# Substitutions in a minibinder against a Clostridium phage protein

The target was a DNA-binding phage protein from Clostridium. Its binding site combined a largely hydrophobic helical surface with acidic side chains and neighbouring loops.

Target sequence: MINRKLKSLRAKHGDTQKDLADFLGVRVSTFNFKENGKTDFTLNEAYKISQKYNSTIEEIFFAKHDVKVTTGTA

Starting design, an 88-residue minibinder: SLPPSASPLERGIDRALRRLQRAAAEALEEARRLLESGVSGHEERVRLLLEEAGAYVGAVHRYAPDDAVTLGLVRAYREVKALARAAQ

Predicted structure:
């Protein structure tokens, strides 16, 4: 699955895929695959990105299923 | 468990691991609660919780496959999935 949150954050900060690939120490093709959901980021990579963008791994890399009880059929 | 000499980076990653483990546990606990409630109509909510838990469990298992909390979460995930199948 394409990581739209990461793409948005990267664009907001003016970073190219190559910039983040260099930051993580991977090839740009490897970063492209990870951002487009073909392969997974490691926890180390996810943590480094989250720190770079002053965010959390959960927010960037994981869907939140924080459905309020009042909005569900609970 | 981190050694006393762990770097700030290692400590930060460990804190992130523990947050992801807690998030997985919370999603599984809520899914189990809904399944055991005996009230129908929660099928989509349970499906979304299991998708969330599965993503967290997969990530923490890849990173820390021998961690006792992680292994407990893998087992719990399988149990709640089985419970959900039985409720169909």
């Amino acid at each position: 699955m394409i990581n739209r949150k990461l793409k948005s954050l990267r664009a907001k900060h003016g970073d190219t895929q190559k910039d983040l690939a260099d930051f993580l120490g991977v090839r740009v093709s490897t970063f492209n695959f990870k951002e487009n959901g073909k392969t997974d980021f490691t926890l180390n990579e996810a943590y480094k990105i989250s720190q770079k963008y002053n965010s959390t791994i959960e927010e960037i890399f994981f869907a939140k299923h924080d459905v309020k009880v009042t909005t569900g059929t609970a | 468990s981190l050694p006393p000499s762990a770097s700030p980076l290692e400590r930060g990653i460990d804190r992130a691991l523990r947050r992801l483990q807690r998030a997985a546990a919370e999603a599984l606990e809520e899914a189990r609660r809904l399944l055991e409630s005996g009230v129908s109509g929660h099928e989509e909510r349970v499906r979304l919780l299991l998708e969330e838990a599965g993503a967290y469990v997969g990530a923490v298992h890849r990173y820390a496959p021998d961690d006792a909390v992680t292994l407990g979460l893998v087992r719990a995930y399988r149990e709640v999935k089985a419970l959900a199948r039985a409720a169909q």

Nothing was measured in the laboratory: all structures were predicted, and each effect was judged from the computed interface. Helices 1 and 2 of the binder faced the site. Each round modified the working design, meaning the best so far, and substitutions were carried forward only where stated.

## The surface around target I57 and F62

Round 1 combined I13->V and L20->R in binder helix 1. I13 had contacted target L43, N44 and Y47, and L20 target I57, E58 and F62. The pair was predicted to be strongly destabilizing for binding. The binder could not be placed reliably, perhaps because a charge had entered a hydrophobic patch, although the smaller valine may have contributed.

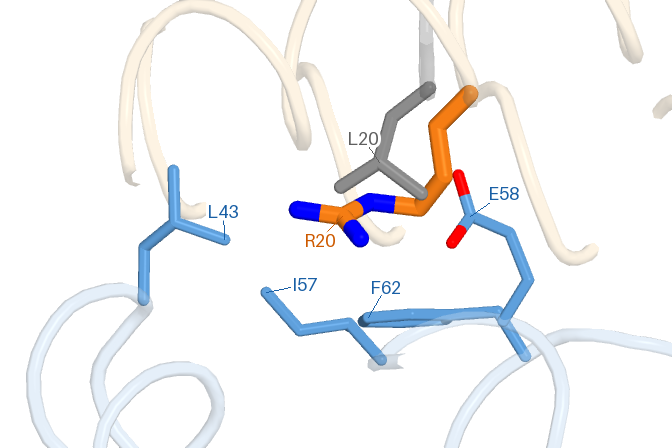
L20->R beside target L43, I57, E58 and F62, with the old side chain gray, the new one orange and target residues blue. In every panel, a dashed line is a polar contact in that particular model; the text counts only contacts that most of the models share.

Round 2 paired L20->Y, at the same patch, with R62->K in helix 2, where arginine had formed a salt bridge with target D40. This sequence was predicted to bind far more loosely. No dependable binding geometry emerged. Since lysine preserves the charge, the bulky tyrosine seemed the likelier cause.

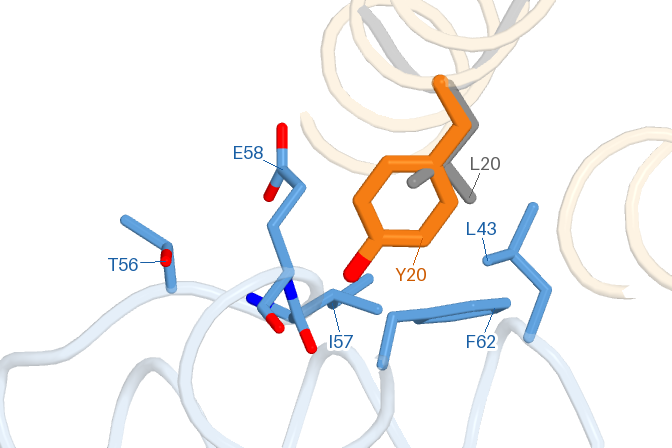
L20->Y superimposed on the working design's pose, with target L43, I57, E58 and F62.

Round 3 tested L20->G alone, removing the side chain that met target I57, E58 and F62. In the prediction, the binder greatly underperformed the working design. Its placement was again uncertain, plausibly because glycine both vacates the patch and weakens helices.

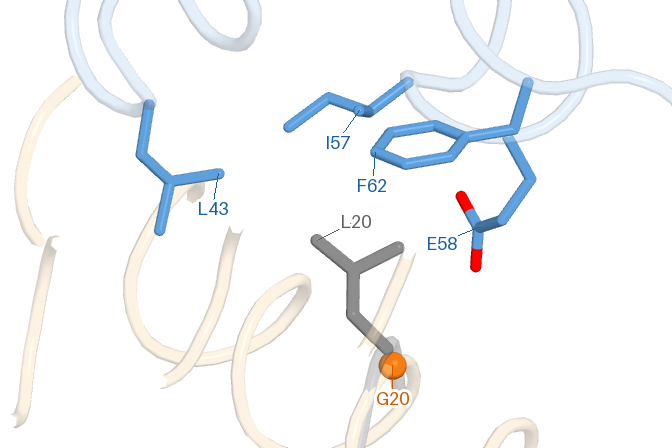
L20->G superimposed on the working design's pose, with target L43, I57, E58 and F62.

Round 4 introduced A27->R in helix 1 and A59->F in helix 2. A27 had lacked a consistent partner, while A59 had touched target F62. The pair rendered the binder far more potent in predicted binding and was carried forward. The pose shifted, with F59 meeting target T42, L43 and F62, and binder A16 reaching target Y47. R27 made no lasting contact, which suggested that the ring helped by filling hydrophobic space, though neither substitution was tested alone.

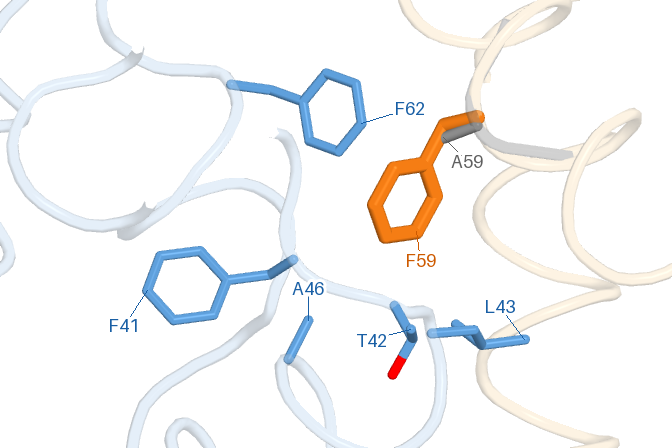
A59->F with target F41, T42, L43, A46 and F62.

## The target's H65 loop and the adjoining helical surface

Round 5 made L9->V in helix 1 and A55->W in helix 2, whose original residues had rested against target Y47 and F62, respectively. The predicted hold became looser. V9 only grazed Y47, W55 met target M1 and F62, and a shift in pose separated binder A16 from Y47. Either the shorter valine or displacement by the large ring could have been responsible.

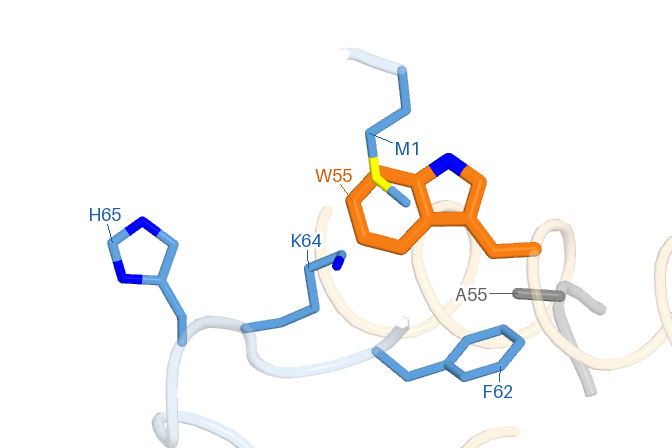
A55->W with target M1, F62, K64 and H65.

Round 6 made E52->S in helix 2, where glutamate had lain against target H65. The binder was expected to grip more tightly, and this became the working design. S52 hydrogen-bonded to the H65 backbone, binder R45 bonded to the backbone of target K68, and binder L49 and A55 reached target V67 and H65, respectively. The smaller side chain probably let the loop settle closer.

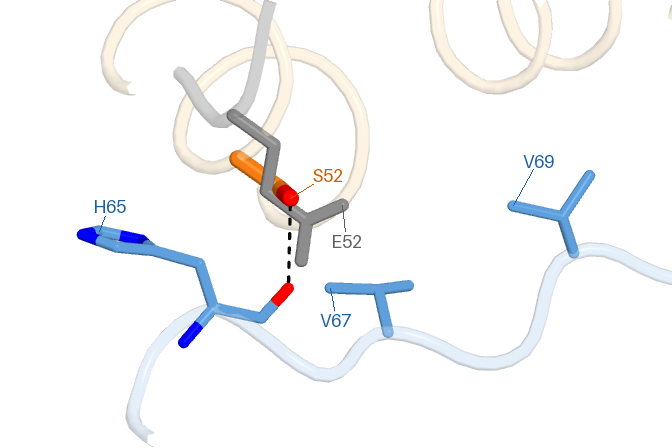
E52->S with target H65, V67 and V69.

Round 7 combined L20->V and R62->S, replacing the leucine against target I57 and E58 and the arginine paired with target D40. The computed effect on binding was strongly destabilizing. V20 scarcely reached its partners and S62 lost the salt bridge, so both shortened side chains may have been costly.

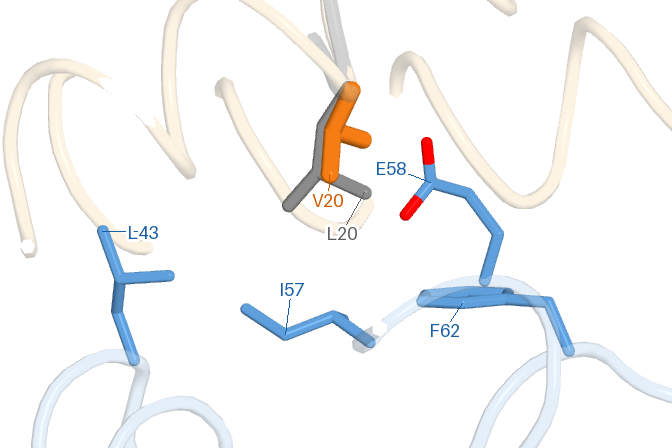
L20->V with target L43, I57, E58 and F62.

Round 8 introduced L9->E and A55->R. L9 had contacted target Y47, and A55 target F62 and H65. The sequence containing both bound more loosely in the prediction. E9 only brushed target Y47 and K48. R55 kept the alanine's partners, but binder S52 lost its contact and hydrogen bond with H65, suggesting that arginine crowded the loop.

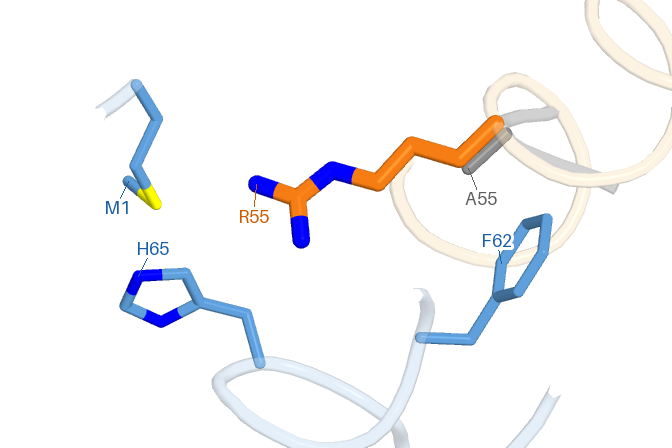
A55->R with target M1, F62 and H65.

Round 9 made R45->W and S52->L in helix 2, replacing residues hydrogen-bonded to the target backbone at K68 and H65, respectively. The variant was predicted to underperform the working design by a wide margin. W45 met target T70 and L52 met target H65 and V67, but both bonds disappeared, as did the contact of binder L49 with V67. Added hydrophobic bulk apparently could not replace the earlier fit.

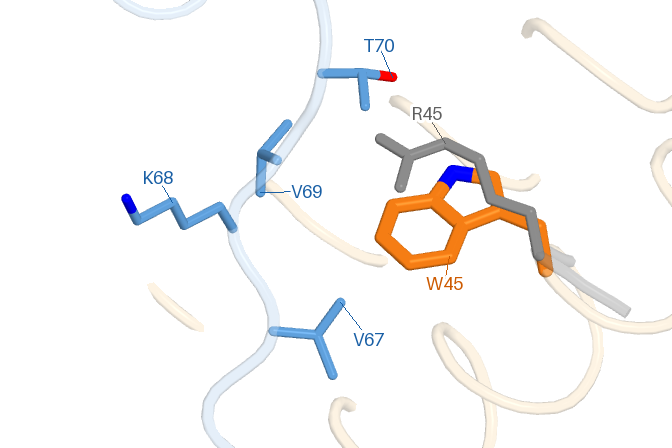
R45->W with target V67, K68, V69 and T70.

Round 10 tested F59->L, where the ring had rested on target L43 and F62. This made the binder less potent in predicted binding. Leucine retained both partners but presumably filled the space between them less completely.

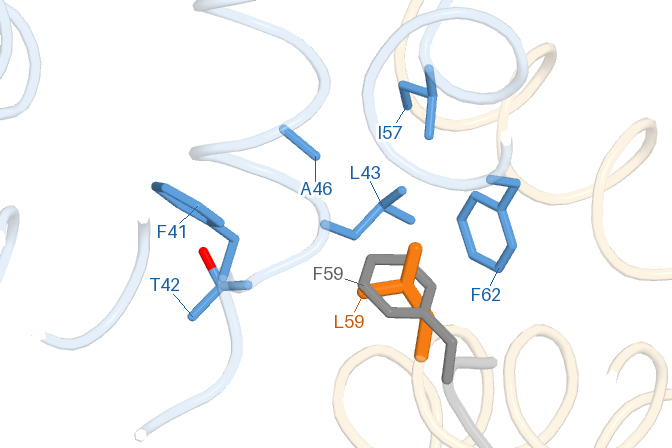
F59->L with target F41, T42, L43, A46, I57 and F62.

Round 11 tested S52->A, replacing the serine bonded to the backbone of target H65. The modelled hold stayed about as it was, and serine was retained. Alanine touched H65 without the hydrogen bond, implying that small size mattered more here than the hydroxyl.

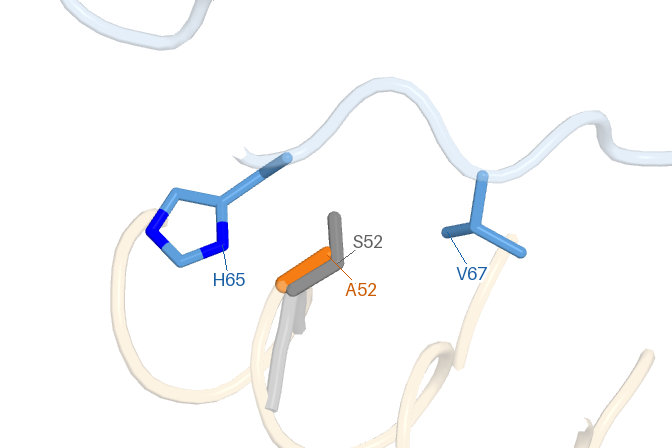
S52->A with target H65 and V67.

## The face around target L43 and Y47

Round 12 combined G12->A in helix 1 with Y63->A in helix 2. G12 had scarcely reached target Y47, while Y63 had lain against target L43. With both changes, the binder was predicted to grip more tightly, and both were carried forward. A12 now contacted Y47, binder A16 no longer did, and A63 still met L43. The added methyl group, greater helix stability or relief of crowding by tyrosine could each have contributed.

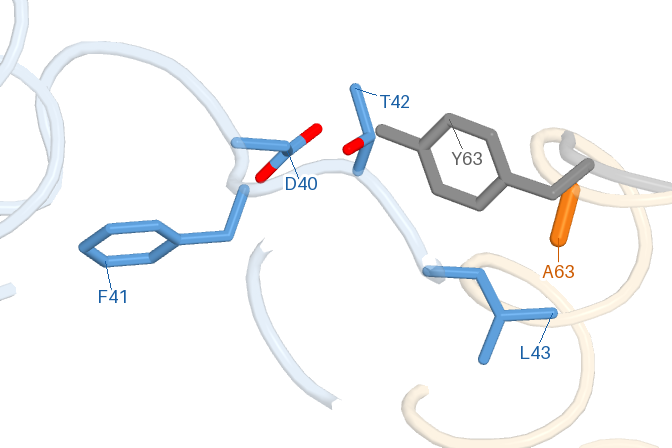
Y63->A with target D40, F41, T42 and L43.

Round 13 made F59->Y, adding a hydroxyl to the ring between target L43 and F62. It was computed to be roughly neutral for binding. Y59 contacted target D40 and F62 and hydrogen-bonded to the target backbone at F41, T42 and L43, but neither it nor binder A63 remained packed against L43. The polar gains may have balanced the hydrophobic losses.

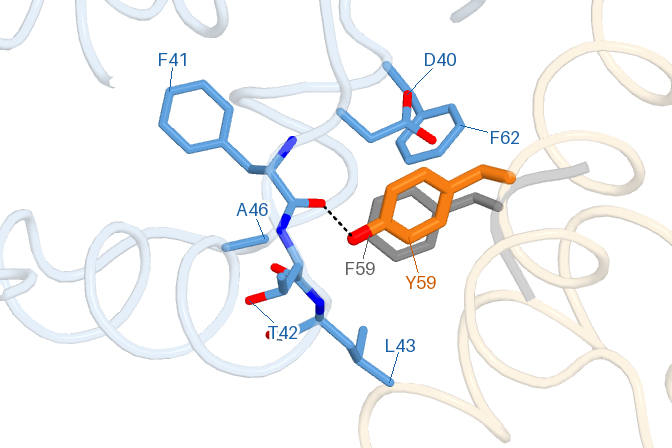
F59->Y with target D40, F41, T42, L43 and F62.

Round 14 tested L9->E alone, replacing the leucine against target Y47. This sequence was predicted to bind with essentially unchanged tightness. E9 made only glancing contact with target Y47 and K48, so the leucine seemed dispensable. This pointed to A55->R as the liability in round 8, although the working design had since changed.

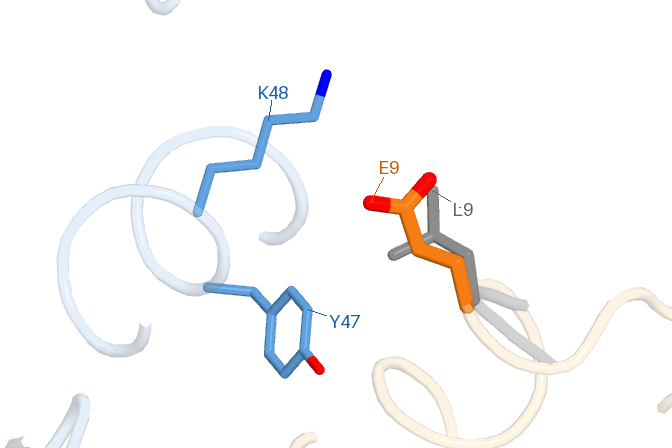
L9->E with target Y47 and K48.

Round 15 introduced A12->K and R19->A in helix 1. A12 had touched target Y47, and R19 had formed a salt bridge with target E58. The variant was predicted to perform like the working design. K12 still met Y47, and the salt bridge was lost. New hydrogen bonds, from binder Y56 to target E58 and from binder R27 to the backbone of target H65, may have compensated.

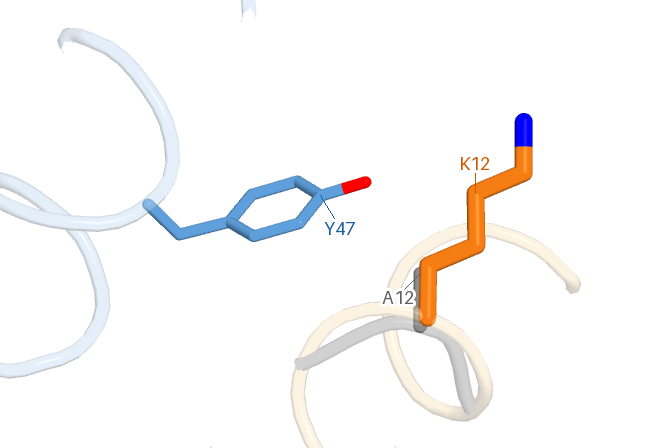
A12->K with target Y47.

Round 16 paired A16->I in helix 1 with L48->Y in helix 2. A16 had lightly touched target Y47 and I57, and L48 had grazed target V67. The pair lowered predicted binding potency. I16 engaged Y47 and I57 more fully, while Y48 only skimmed target K64 and H65. Contacts formed elsewhere, but binder I13, R45 and Y56 lost theirs with target N44, K68 and E58, respectively. The extra bulk may have unsettled the wider fit.

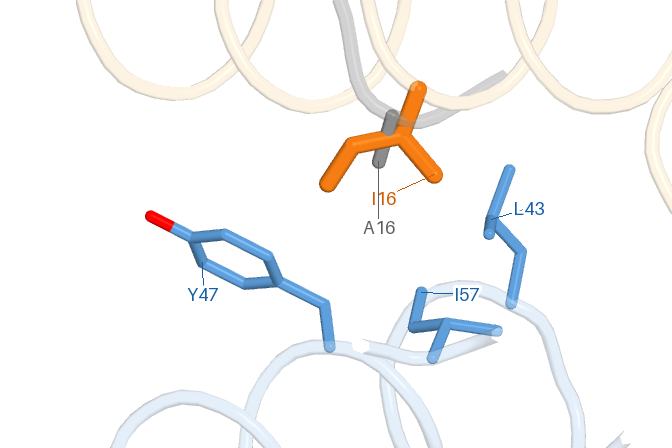
A16->I with target L43, Y47 and I57.

Round 17 tested L17->Y in helix 1, where leucine had contacted target L43. The computed hold was left much as before. Tyrosine kept that contact, and binder A16 replaced A12 against target Y47, suggesting that a ring could be accommodated with local adjustment.

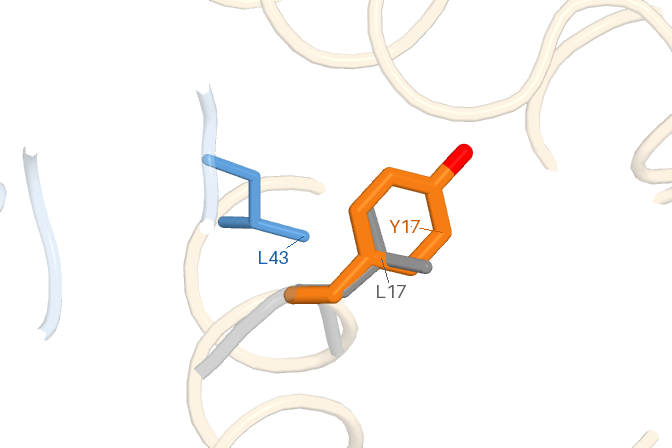
L17->Y with target L43.

## From target V69 to the central patch

Round 18 combined E30->Q in helix 1 with A55->V. E30 had touched target V69, and A55 target F62 and H65. The binder was expected to grip more loosely than the working design. Both positions kept their partners and binder S52 gained target V67, so the contacts did not explain the decline.

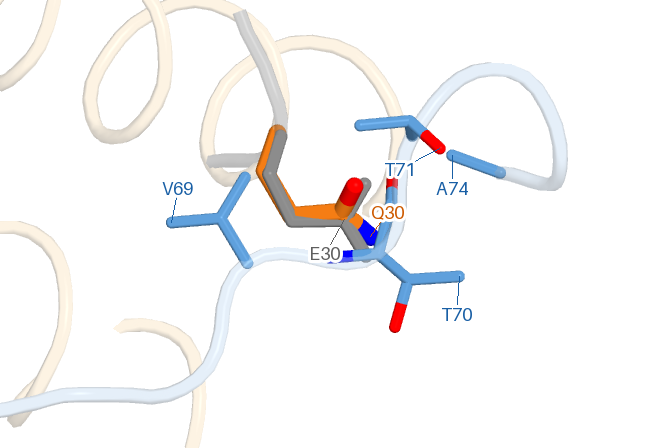
E30->Q with target V69, T70, T71 and A74.

Round 19 made L17->M and L20->M. L17 had rested on target L43, and L20 on target I57 and E58. The pair was predicted to destabilize binding greatly. M17 hardly reached L43, while M20 met target I57 and F62. Flexible methionines may have fitted these surfaces less well than branched leucines, though their effects were not separated.

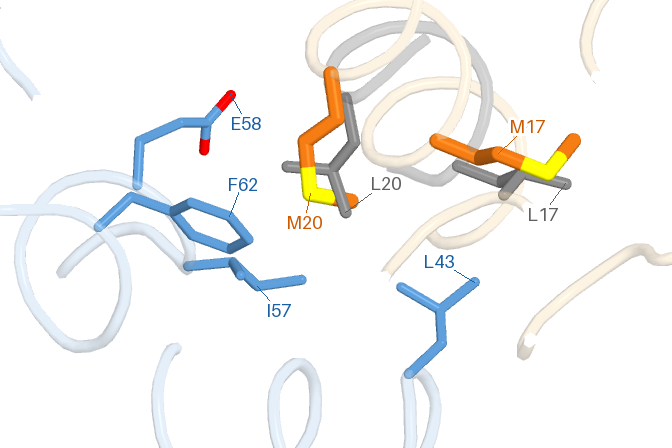
L20->M and L17->M with target L43, I57, E58 and F62.

## The interface as a whole

The best design overall came from round 12 and carried G12->A, A27->R, E52->S, A59->F and Y63->A. It was predicted to bind far better than the starting design, with a confidently modelled interface.

Final sequence: SLPPSASPLERAIDRALRRLQRAAAERLEEARRLLESGVSGHEERVRLLLESAGAYVGFVHRAAPDDAVTLGLVRAYREVKALARAAQ

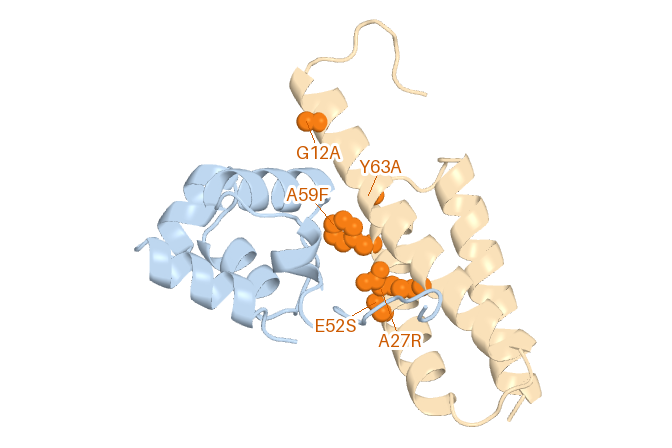
The final complex, with the target pale blue, the binder pale orange and side chains that differ from the start as orange spheres.

The predictions favoured a closely fitted hydrophobic centre, with binder L20 against target I57 and E58 and an aromatic residue at binder position 59 beside target L43 and F62. Phenylalanine and tyrosine served comparably at 59, and leucine less well. Every variant lacking L20 fared far worse, although only glycine was tested alone. Along the target's H65 loop, the predictions favoured small binder residues, namely serine or alanine at 52 and alanine at 55. Alanines at binder positions 12 and 63 helped as a pair, while positions 9, 12, 17 and 19 tolerated some variation.

The computed results argued against enlarging binder positions 52 and 55, or 16 and 48 together, and against removing binder R45 or R62, which engaged the backbone of target K68 and the charge of target D40. These cautions rested largely on paired substitutions. Overall, the predictions favoured a binder with leucine and an aromatic ring at the centre, little bulk beside the loop, and arginines at the polar edges.